The target is the divalent-cation tolerance protein CutA from a Saprospiraceae bacterium.

Target sequence: MKNKIVLFYVPFPSEKSASKISNYLLINELAVCIQAFKVISNYIWNEKITKGNECIAIIKTNKQNEKSAFQYIASNHPYEVPCIIKLKGRVNKKYASWMNELIT

Starting nanobody (VHH), numbered sequentially like the target: QVQLQESGGGLVQAGGSLRLSCAASGYTVTTYPNGWYRQAPGKEREFVAAISRKGYTFYADSVKGRFTISRDNAKNTVYLQMNSLKPEDTAVYYCAAGFVSVDDARYWGQGTQVTVSS

The two are predicted to dock like this:
């Protein structure tokens, strides 16, 4: 019984850039669902605390596709040094079955 | 060698319909995702529609509800049914396969002109 899920948490500079990555992952069956939302980011830049707008994508995939999804995100991200956080978790059995049927 | 050949373009009045066909050779249409892109004069090429290897369909917001992508595996052909055409749909339409990004693909057809008059 497989009840595992892989999430990627990935900031993007815009909804457009997040959507381009998301569409590729869905079309190529490397992810089952991508959720995106706008955030206000606070970060250090040029020795100052800077405020900016970003779009966070939560990318849901499985173990089989995790390496391919990561490689695409890393190679095609608009930032020179993108943040790509991988999280491993459990998901309810019915969702895991649905996900694996769609992208395995 | 992979080849994609579009057909079905032409001149049509606004509100009319066209069906574009993309005959594929050198691969089976279920091997790669297939899609349609378009480019209007002076604009960047844009994504229109795609069909995944498993047959799931995806559409740009500008064409949802009006365009339908499909394929006939027996004929090794991908289709774009375009209904309720508008002048802003005027473009060269390209068949594509094997996506490398949302805006680019590994294999491209030569394109077919669609012109929508008022």
């Amino acid at each position: 019984m497989k009840n595992k899920i892989v999430l990627f948490y990935v900031p993007f500079p815009s909804e457009k850039s997040a959507s381009k990555i998301s569409n590729y992952l869905l079309i190529n069956e490397l992810a089952v669902c991508i959720q995106a939302f706008k955030v206000i980011s606070n970060y250090i830049w040029n020795e100052k605390i800077t405020k900016g707008n970003e779009c966070i994508a939560i990318i849901k995939t499985n173990k089989q596709n995790e390496k391919s999804a990561f490689q695409y995100i890393a190679s095609n991200h608009p930032y020179e040094v993108p943040c790509i956080i991988k999280l491993k978790g459990r998901v309810n059995k019915k969702y895991a079955s649905w996900m694996n049927e769609l992208i395995t | 060698q992979v080849q994609l050949q579009e057909s079905g373009g032409g001149l049509v009045q606004a509100g009319g319909s066209l069906r574009l066909s993309c005959a594929a050779s050198g691969y089976t249409v279920t091997t790669y995702p297939n899609g349609w892109y378009r480019q209007a004069p002076g604009k960047e090429r844009e994504f229109v529609a795609a069909i995944s290897r498993k047959g799931y369909t995806f559409y740009a917001d500008s064409v949802k509800g009006r365009f339908t992508i499909s394929r006939d595996n027996a004929k090794n052909t991908v289709y774009l049914q375009m209904n309720s055409l508008k002048p802003e749909d005027t473009a060269v339409y390209y068949c594509a396969a094997g996506f490398v990004s949302v805006d680019d693909a590994r294999y491209w057809g030569q394109g077919t002109q669609v012109t929508v008059s008022s």

Every structure here, and the effect of every substitution on binding, comes from computation rather than measurement.

The starting design serves as the template, the best design so far. Its K54, in CDR2, lies against target E29 and hydrogen-bonds to it through backbone, and also bonds to the backbone of target E101 and T104. Is the K54→Y variant predicted to be affinity-enhancing, affinity-reducing or neutral?

Result: Affinity-reducing, by a large predicted margin, so the template stays. The variant has no reliable modelled position on the target. Lysine's flexible, positively charged side chain probably reaches backbone carbonyls that a rigid ring cannot.

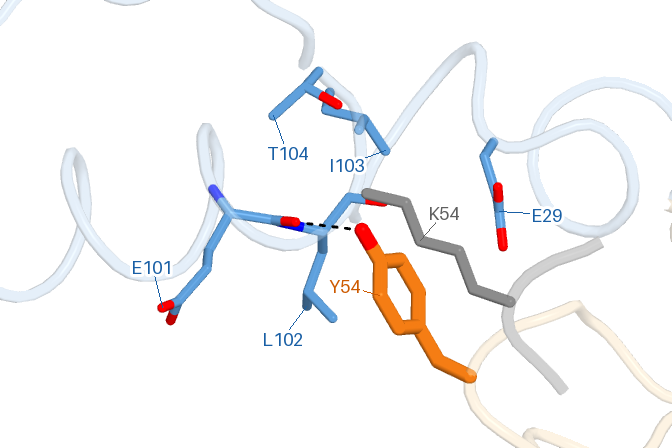
K54→Y near target E29, E101 and T104, with the old side chain in gray, the new one in orange and target residues in blue. Only one of the repeated predictions is pictured each time, with dashes for its possible hydrogen bonds; the text counts only contacts that most of the models share.

Binder S52, also in CDR2, rests against target E29 and forms a hydrogen bond with it. Is S52→R predicted to strengthen or weaken binding?

Result: Predicted to weaken it greatly, and the variant is dropped. No dependable complex emerges. Although arginine could pair with glutamate in principle, it is probably too long for a place where serine already reaches the target.

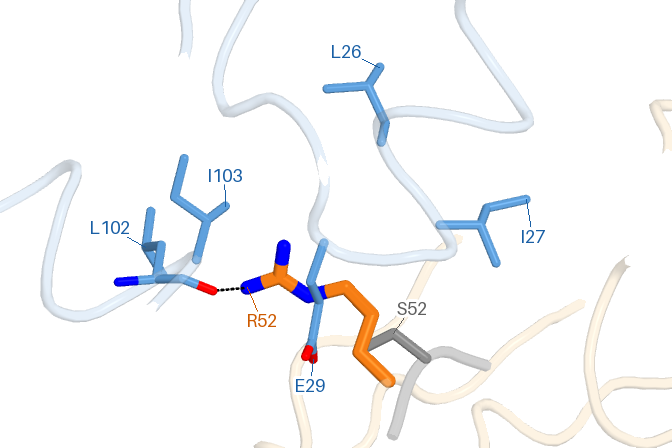
S52→R beside target L26, I27 and E29.

In the binder's CDR3, S101 grazes target Y24 and Y72, while V102 packs against target K20. Which tag fits the prediction for S101→V with V102→Q: better, worse or tie?

Result: Worse, and neither substitution is kept. The binder's placement becomes uncertain. One position loses a hydroxyl and the other gains a polar amide, but their effects cannot be separated.

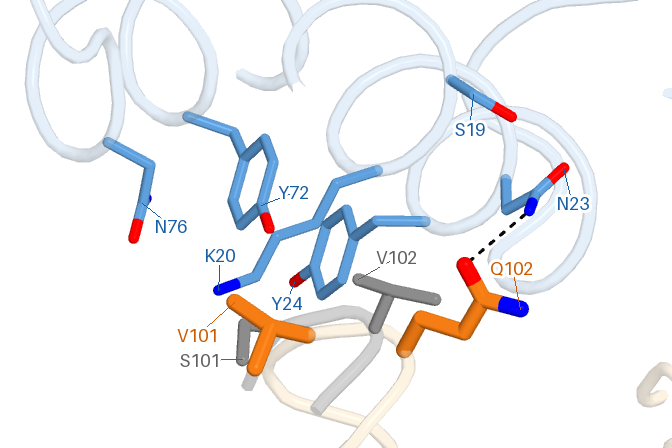
S101→V and V102→Q near target K20, N23, Y24 and Y72.

Binder F99, in CDR3, lays its ring against target Y24 and I27, and nearby S101 just brushes target Y24 and Y72. Is predicted binding impaired by F99→L together with S101→D?

Result: Yes, it is impaired, and the template is unchanged. No trustworthy pose is found. Losing the aromatic ring could cost packing, and aspartate may sit poorly beside the tyrosines; either or both could be responsible.

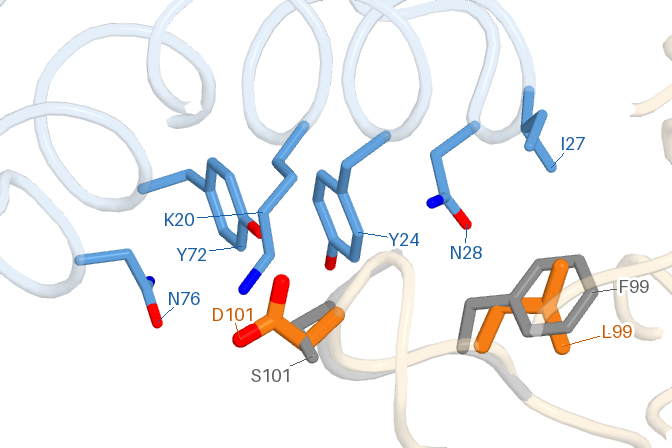
F99→L and S101→D near target Y24, I27, N28 and Y72.

Binder P33, in CDR1, fits against target I27 and N28, and binder S52 hydrogen-bonds to target E29. With P33→Y and S52→R, is the variant expected to hold onto the target as well as before?

Result: No, it is expected to hold on far less well and is set aside. Its docking is unresolved. S52→R already causes a large predicted loss alone, so this pair says little about tyrosine at 33.

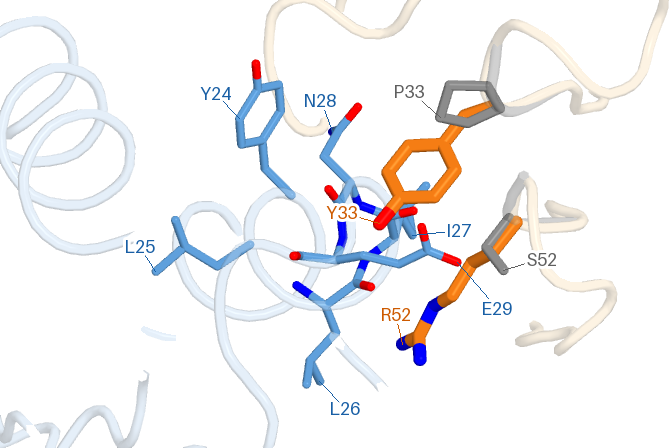
P33→Y and S52→R near target I27, N28 and E29, with the variant laid onto the template's pose.

Binder S101 makes only glancing contact with target Y24 and Y72. Is the S101→K variant a better, worse or equivalent predicted binder?

Result: A worse predicted binder, so serine stays. The variant does not settle into a clear pose. The light contacts of serine do not explain the loss, though a long, charged side chain may be hard to fit at this point in the loop.

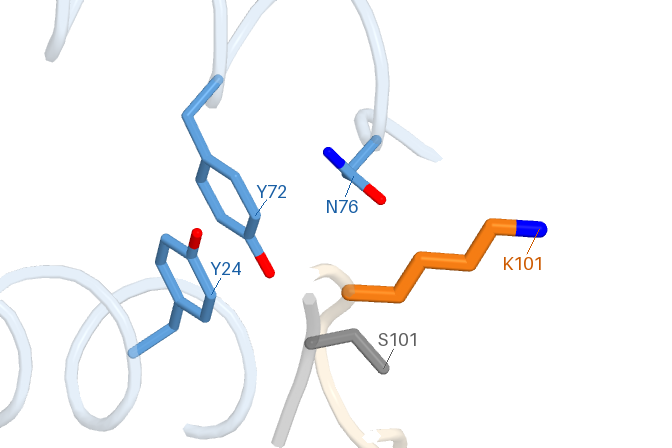
S101→K near target Y24, Y72 and N76.

Binder P33 sets its compact ring against target I27 and N28. Does the prediction class P33→I as affinity-enhancing, affinity-reducing or neutral?

Result: Strongly affinity-reducing in the prediction, and proline is retained. No convincing arrangement with the target appears. Isoleucine is also nonpolar, which suggests that proline's small size or its restraint on the backbone matters here.

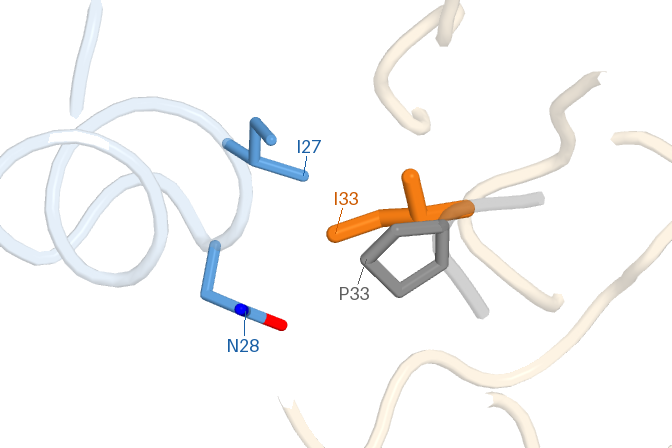
P33→I beside target I27 and N28.

Binder F58, in CDR2, packs against target L26 and I27. Would F58→D strengthen or weaken predicted binding?

Result: It is predicted to weaken it severely and is not adopted. The complex cannot be modelled with confidence. Aspartate brings a short, charged group to a nonpolar patch, where it would probably shed water without finding a partner.

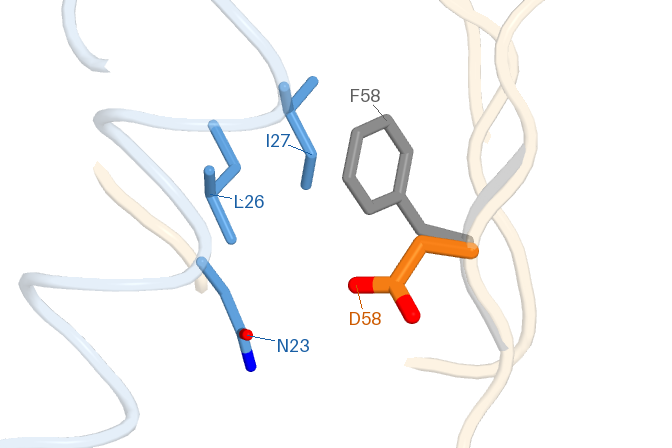
F58→D near target N23, L26 and I27, with the variant superimposed on the template's pose.

Binder S101 lies at the edge of contact with target Y24 and Y72. Should the computed outcome of S101→R be tagged better, worse or tie?

Result: Worse, leaving the template as it is. The pose is again uncertain. Arginine can stack on aromatic rings, yet it fares no better than lysine in kind. All four replacements at 101, two of them in pairs, are larger than serine and accompany a loss, suggesting limited room.

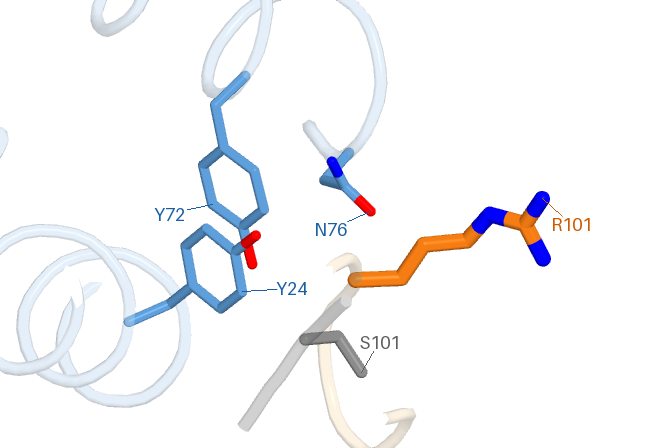
S101→R near target Y24, Y72 and N76.

Binder P33 touches target I27 and N28, and binder V102 touches target K20. Do P33→Y and V102→I together impair predicted binding?

Result: Yes, heavily, and both are discarded. No reliable contacts can be read from the model. Given the outcome of P33→I, the bulky tyrosine is the likelier cause, but neither substitution is tested alone.

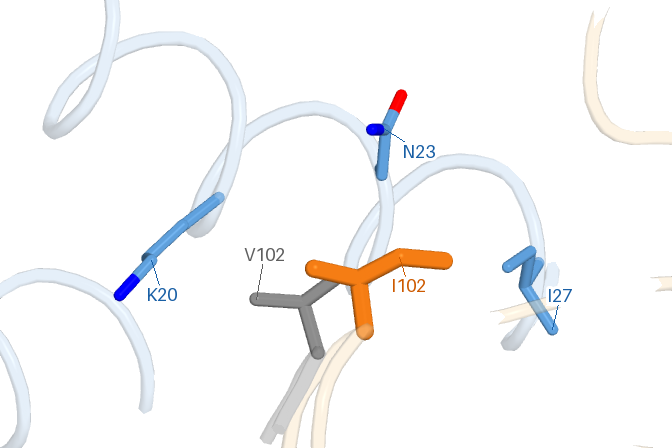
V102→I near target K20, N23 and I27.

Binder F99 spans target Y24 and I27. Is the F99→Y variant predicted to grip the target as well as the template does?

Result: Yes, about as well in the prediction, and without a gain the template keeps F99. Y99 still meets target Y24 but leaves I27. Binder V100 now packs on I27 and makes a backbone hydrogen bond with target N28, while binder S101 settles against Y24. These new contacts seem to offset the lost one.

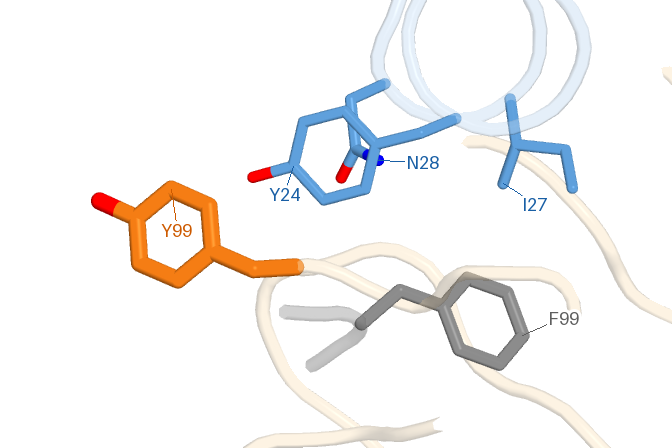
F99→Y beside target Y24, I27 and N28.

Binder A50, in CDR2, places its methyl group against target I27. Does A50→L give a better, worse or equivalent predicted binder?

Result: A much worse predicted binder, so alanine remains. The variant lacks a credible docked position. Target I27 is already surrounded by binder P33, F47, A50, F58 and F99, and a larger side chain probably crowds the hollow that receives it.

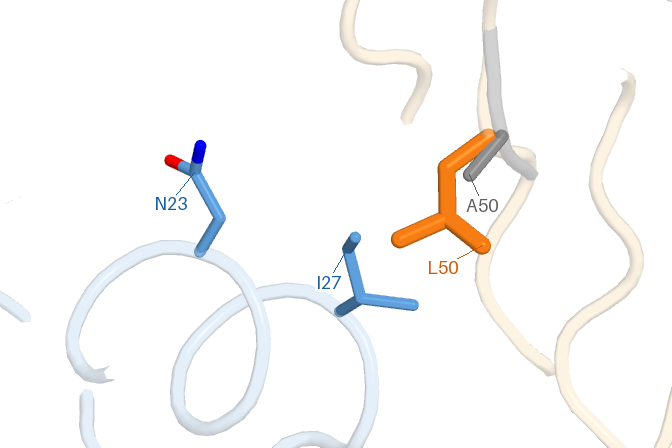
A50→L near target N23 and I27, with the variant overlaid on the template's pose.

The ring of binder F58 covers target L26 and I27. Is F58→L expected to be affinity-enhancing, affinity-reducing or neutral?

Result: Affinity-enhancing in the prediction, and this variant becomes the template. L58 packs against target N23 instead. Binder S52 gains contact with target I27, and binder Y56 gains a hydrogen bond to the backbone of target L102, while binder P33 and framework F47 lose contact with I27. A smaller side chain that stays nonpolar, unlike aspartate, may let CDR2 seat more favorably.

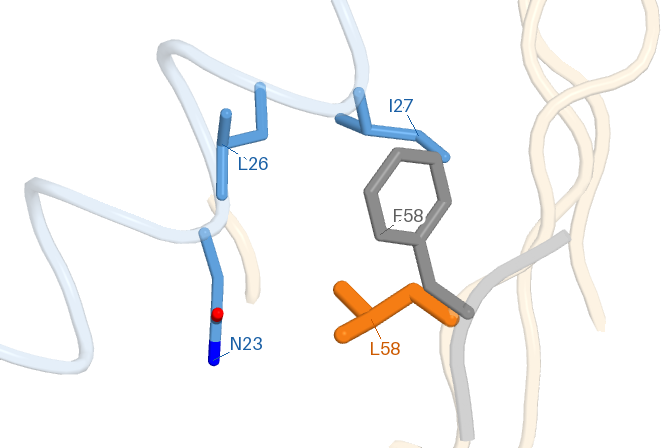
F58→L near target N23, L26 and I27.

In the template carrying L58, S52 touches target I27 and E29 and hydrogen-bonds to E29, while F99 rests on target Y24 and I27. Is S52→T with F99→K predicted to strengthen or weaken binding?

Result: Predicted to weaken it sharply, so neither is carried forward. The model gives no firm pose. Threonine keeps the hydroxyl but adds a methyl in what seems a tight spot, and lysine puts a charge where a ring sat. The blame cannot be apportioned.

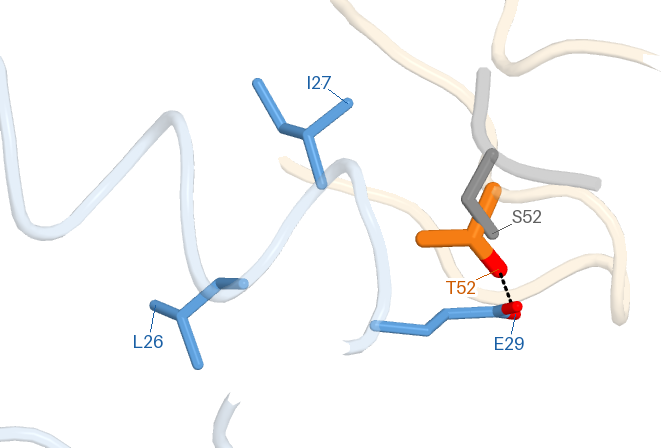
S52→T beside target L26, I27 and E29.

Binder Y56, in CDR2, packs against target E29 and L102 and hydrogen-bonds to the backbone of that leucine. Binder V102 contacts target K20. For Y56→D with V102→R, is the prediction better, worse or a tie?

Result: Far worse, and the template stands. The binding geometry is left in doubt. Aspartate removes a ring and brings negative charge near target E29, while arginine brings positive charge near target K20. Either repulsion could contribute.

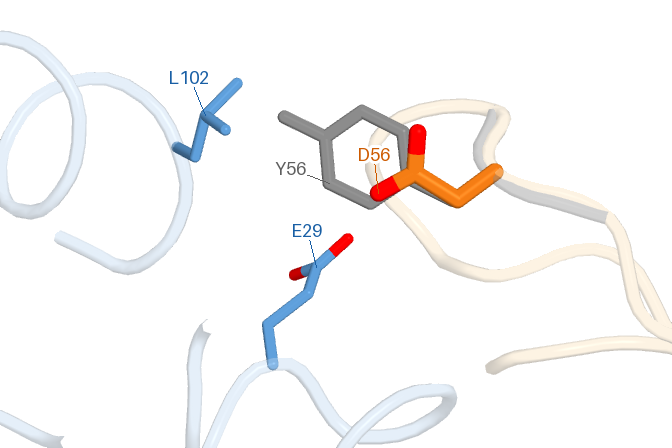
Y56→D near target E29 and L102, with the variant placed on the template's pose.

Binder R53, in CDR2, forms a salt bridge with target E29, while G98, in CDR3, has no consistent contact with the target. Is computed binding impaired by R53→K together with G98→D?

Result: Not at all; it is predicted to be enhanced, and both substitutions enter the template. K53 makes a backbone hydrogen bond with E29 in place of the salt bridge, and D98 still has no lasting target contact. Binder V102 gains packing against target Y24. Replacing glycine might steady CDR3, but the contacts do not clearly explain the gain, and neither substitution can be credited alone.

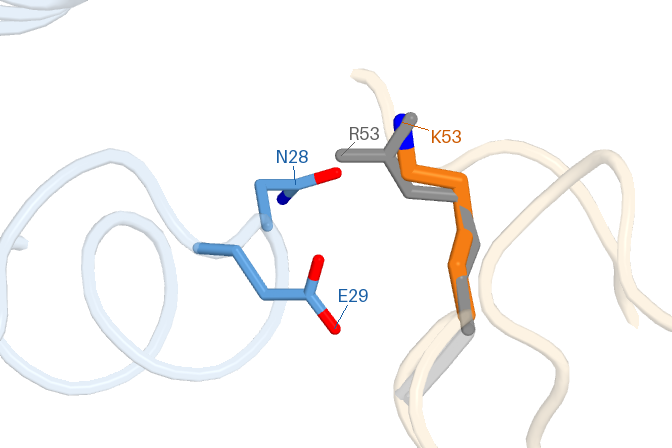
R53→K beside target N28 and E29.

The template now carries K53, L58 and D98, and its V102 packs against target K20, N23 and Y24. Does the V102→L variant hold onto the target as well as before in the prediction?

Result: Yes, and the predicted hold is even better, making this the template. Binder L102 only skims target K20, N23, Y24 and Y72, so closer packing does not account for the improvement. Leucine's longer reach, or its lack of branching next to the backbone, may suit the loop.

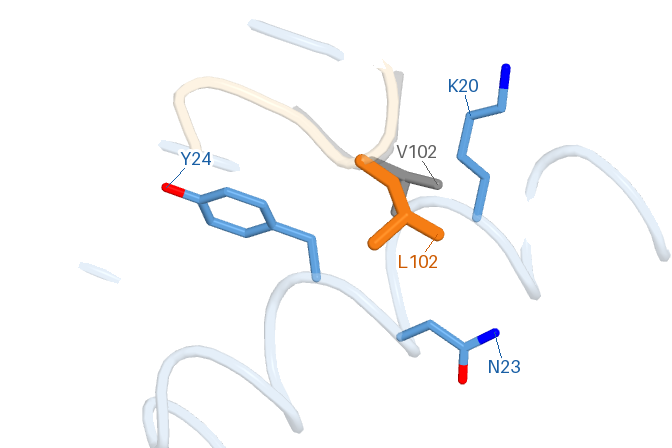
V102→L near target K20, N23 and Y24.

Binder L102 sits loosely against target K20, N23, Y24 and Y72. Is the L102→M variant predicted to be a better, worse or equivalent binder?

Result: A better predicted binder, and methionine is kept. M102 packs properly against target K20, N23 and Y24. Its flexible, unbranched, nonpolar side chain can probably follow the helix surface, lying along the hydrocarbon part of K20 and reaching the tyrosine ring.

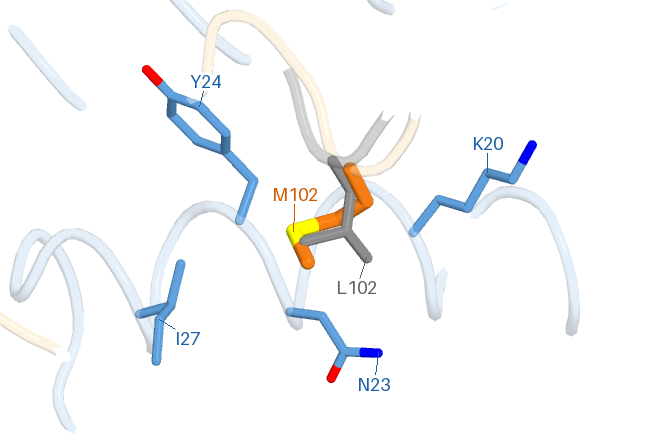
L102→M near target K20, N23, Y24 and I27.

This variant is the best overall. It differs from the start by R53→K, F58→L, G98→D and V102→M, is predicted to bind far better, and has a confidently modelled interface.

Final sequence: QVQLQESGGGLVQAGGSLRLSCAASGYTVTTYPNGWYRQAPGKEREFVAAISKKGYTLYADSVKGRFTISRDNAKNTVYLQMNSLKPEDTAVYYCAADFVSMDDARYWGQGTQVTVSS

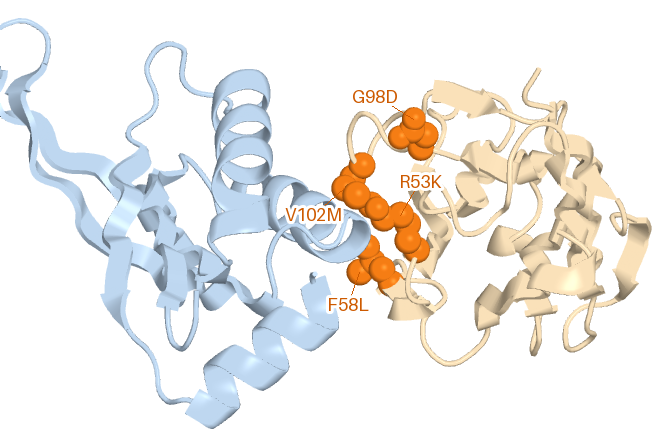
The whole final complex, with the target in pale blue, the binder in pale orange and the side chains that differ from the start as orange spheres.

The predictions favor a binder that fits closely around target I27 and the adjoining loop residue E29. Compact side chains suit this center: proline at binder position 33, alanine at 50 and serine at 52, whose hydroxyl can bond to E29. Every variant that enlarges one of these suffers a large predicted loss. Lysine at binder 54 and tyrosine at 56 extend the interface through hydrogen bonds to the backbone of target E101, L102 and T104. The salt bridge from binder 53 appears dispensable, at least when K53 comes with D98.

Along the target helix bearing K20, N23 and Y24, the predictions favor mostly nonpolar packing. Binder position 58 does best with leucine, 99 accepts either phenylalanine or tyrosine, and 102 prefers methionine to leucine and leucine to valine. Binder D103 supplies a salt bridge to target K20, though it is never varied.

The predictions argue against added bulk at binder 33, 50 and 52, tyrosine at 54, aspartate at 58, and long, positively charged side chains in place of S101. Aspartate at 56, lysine at 99 and arginine at 102 also look unpromising, but that evidence comes only from paired substitutions.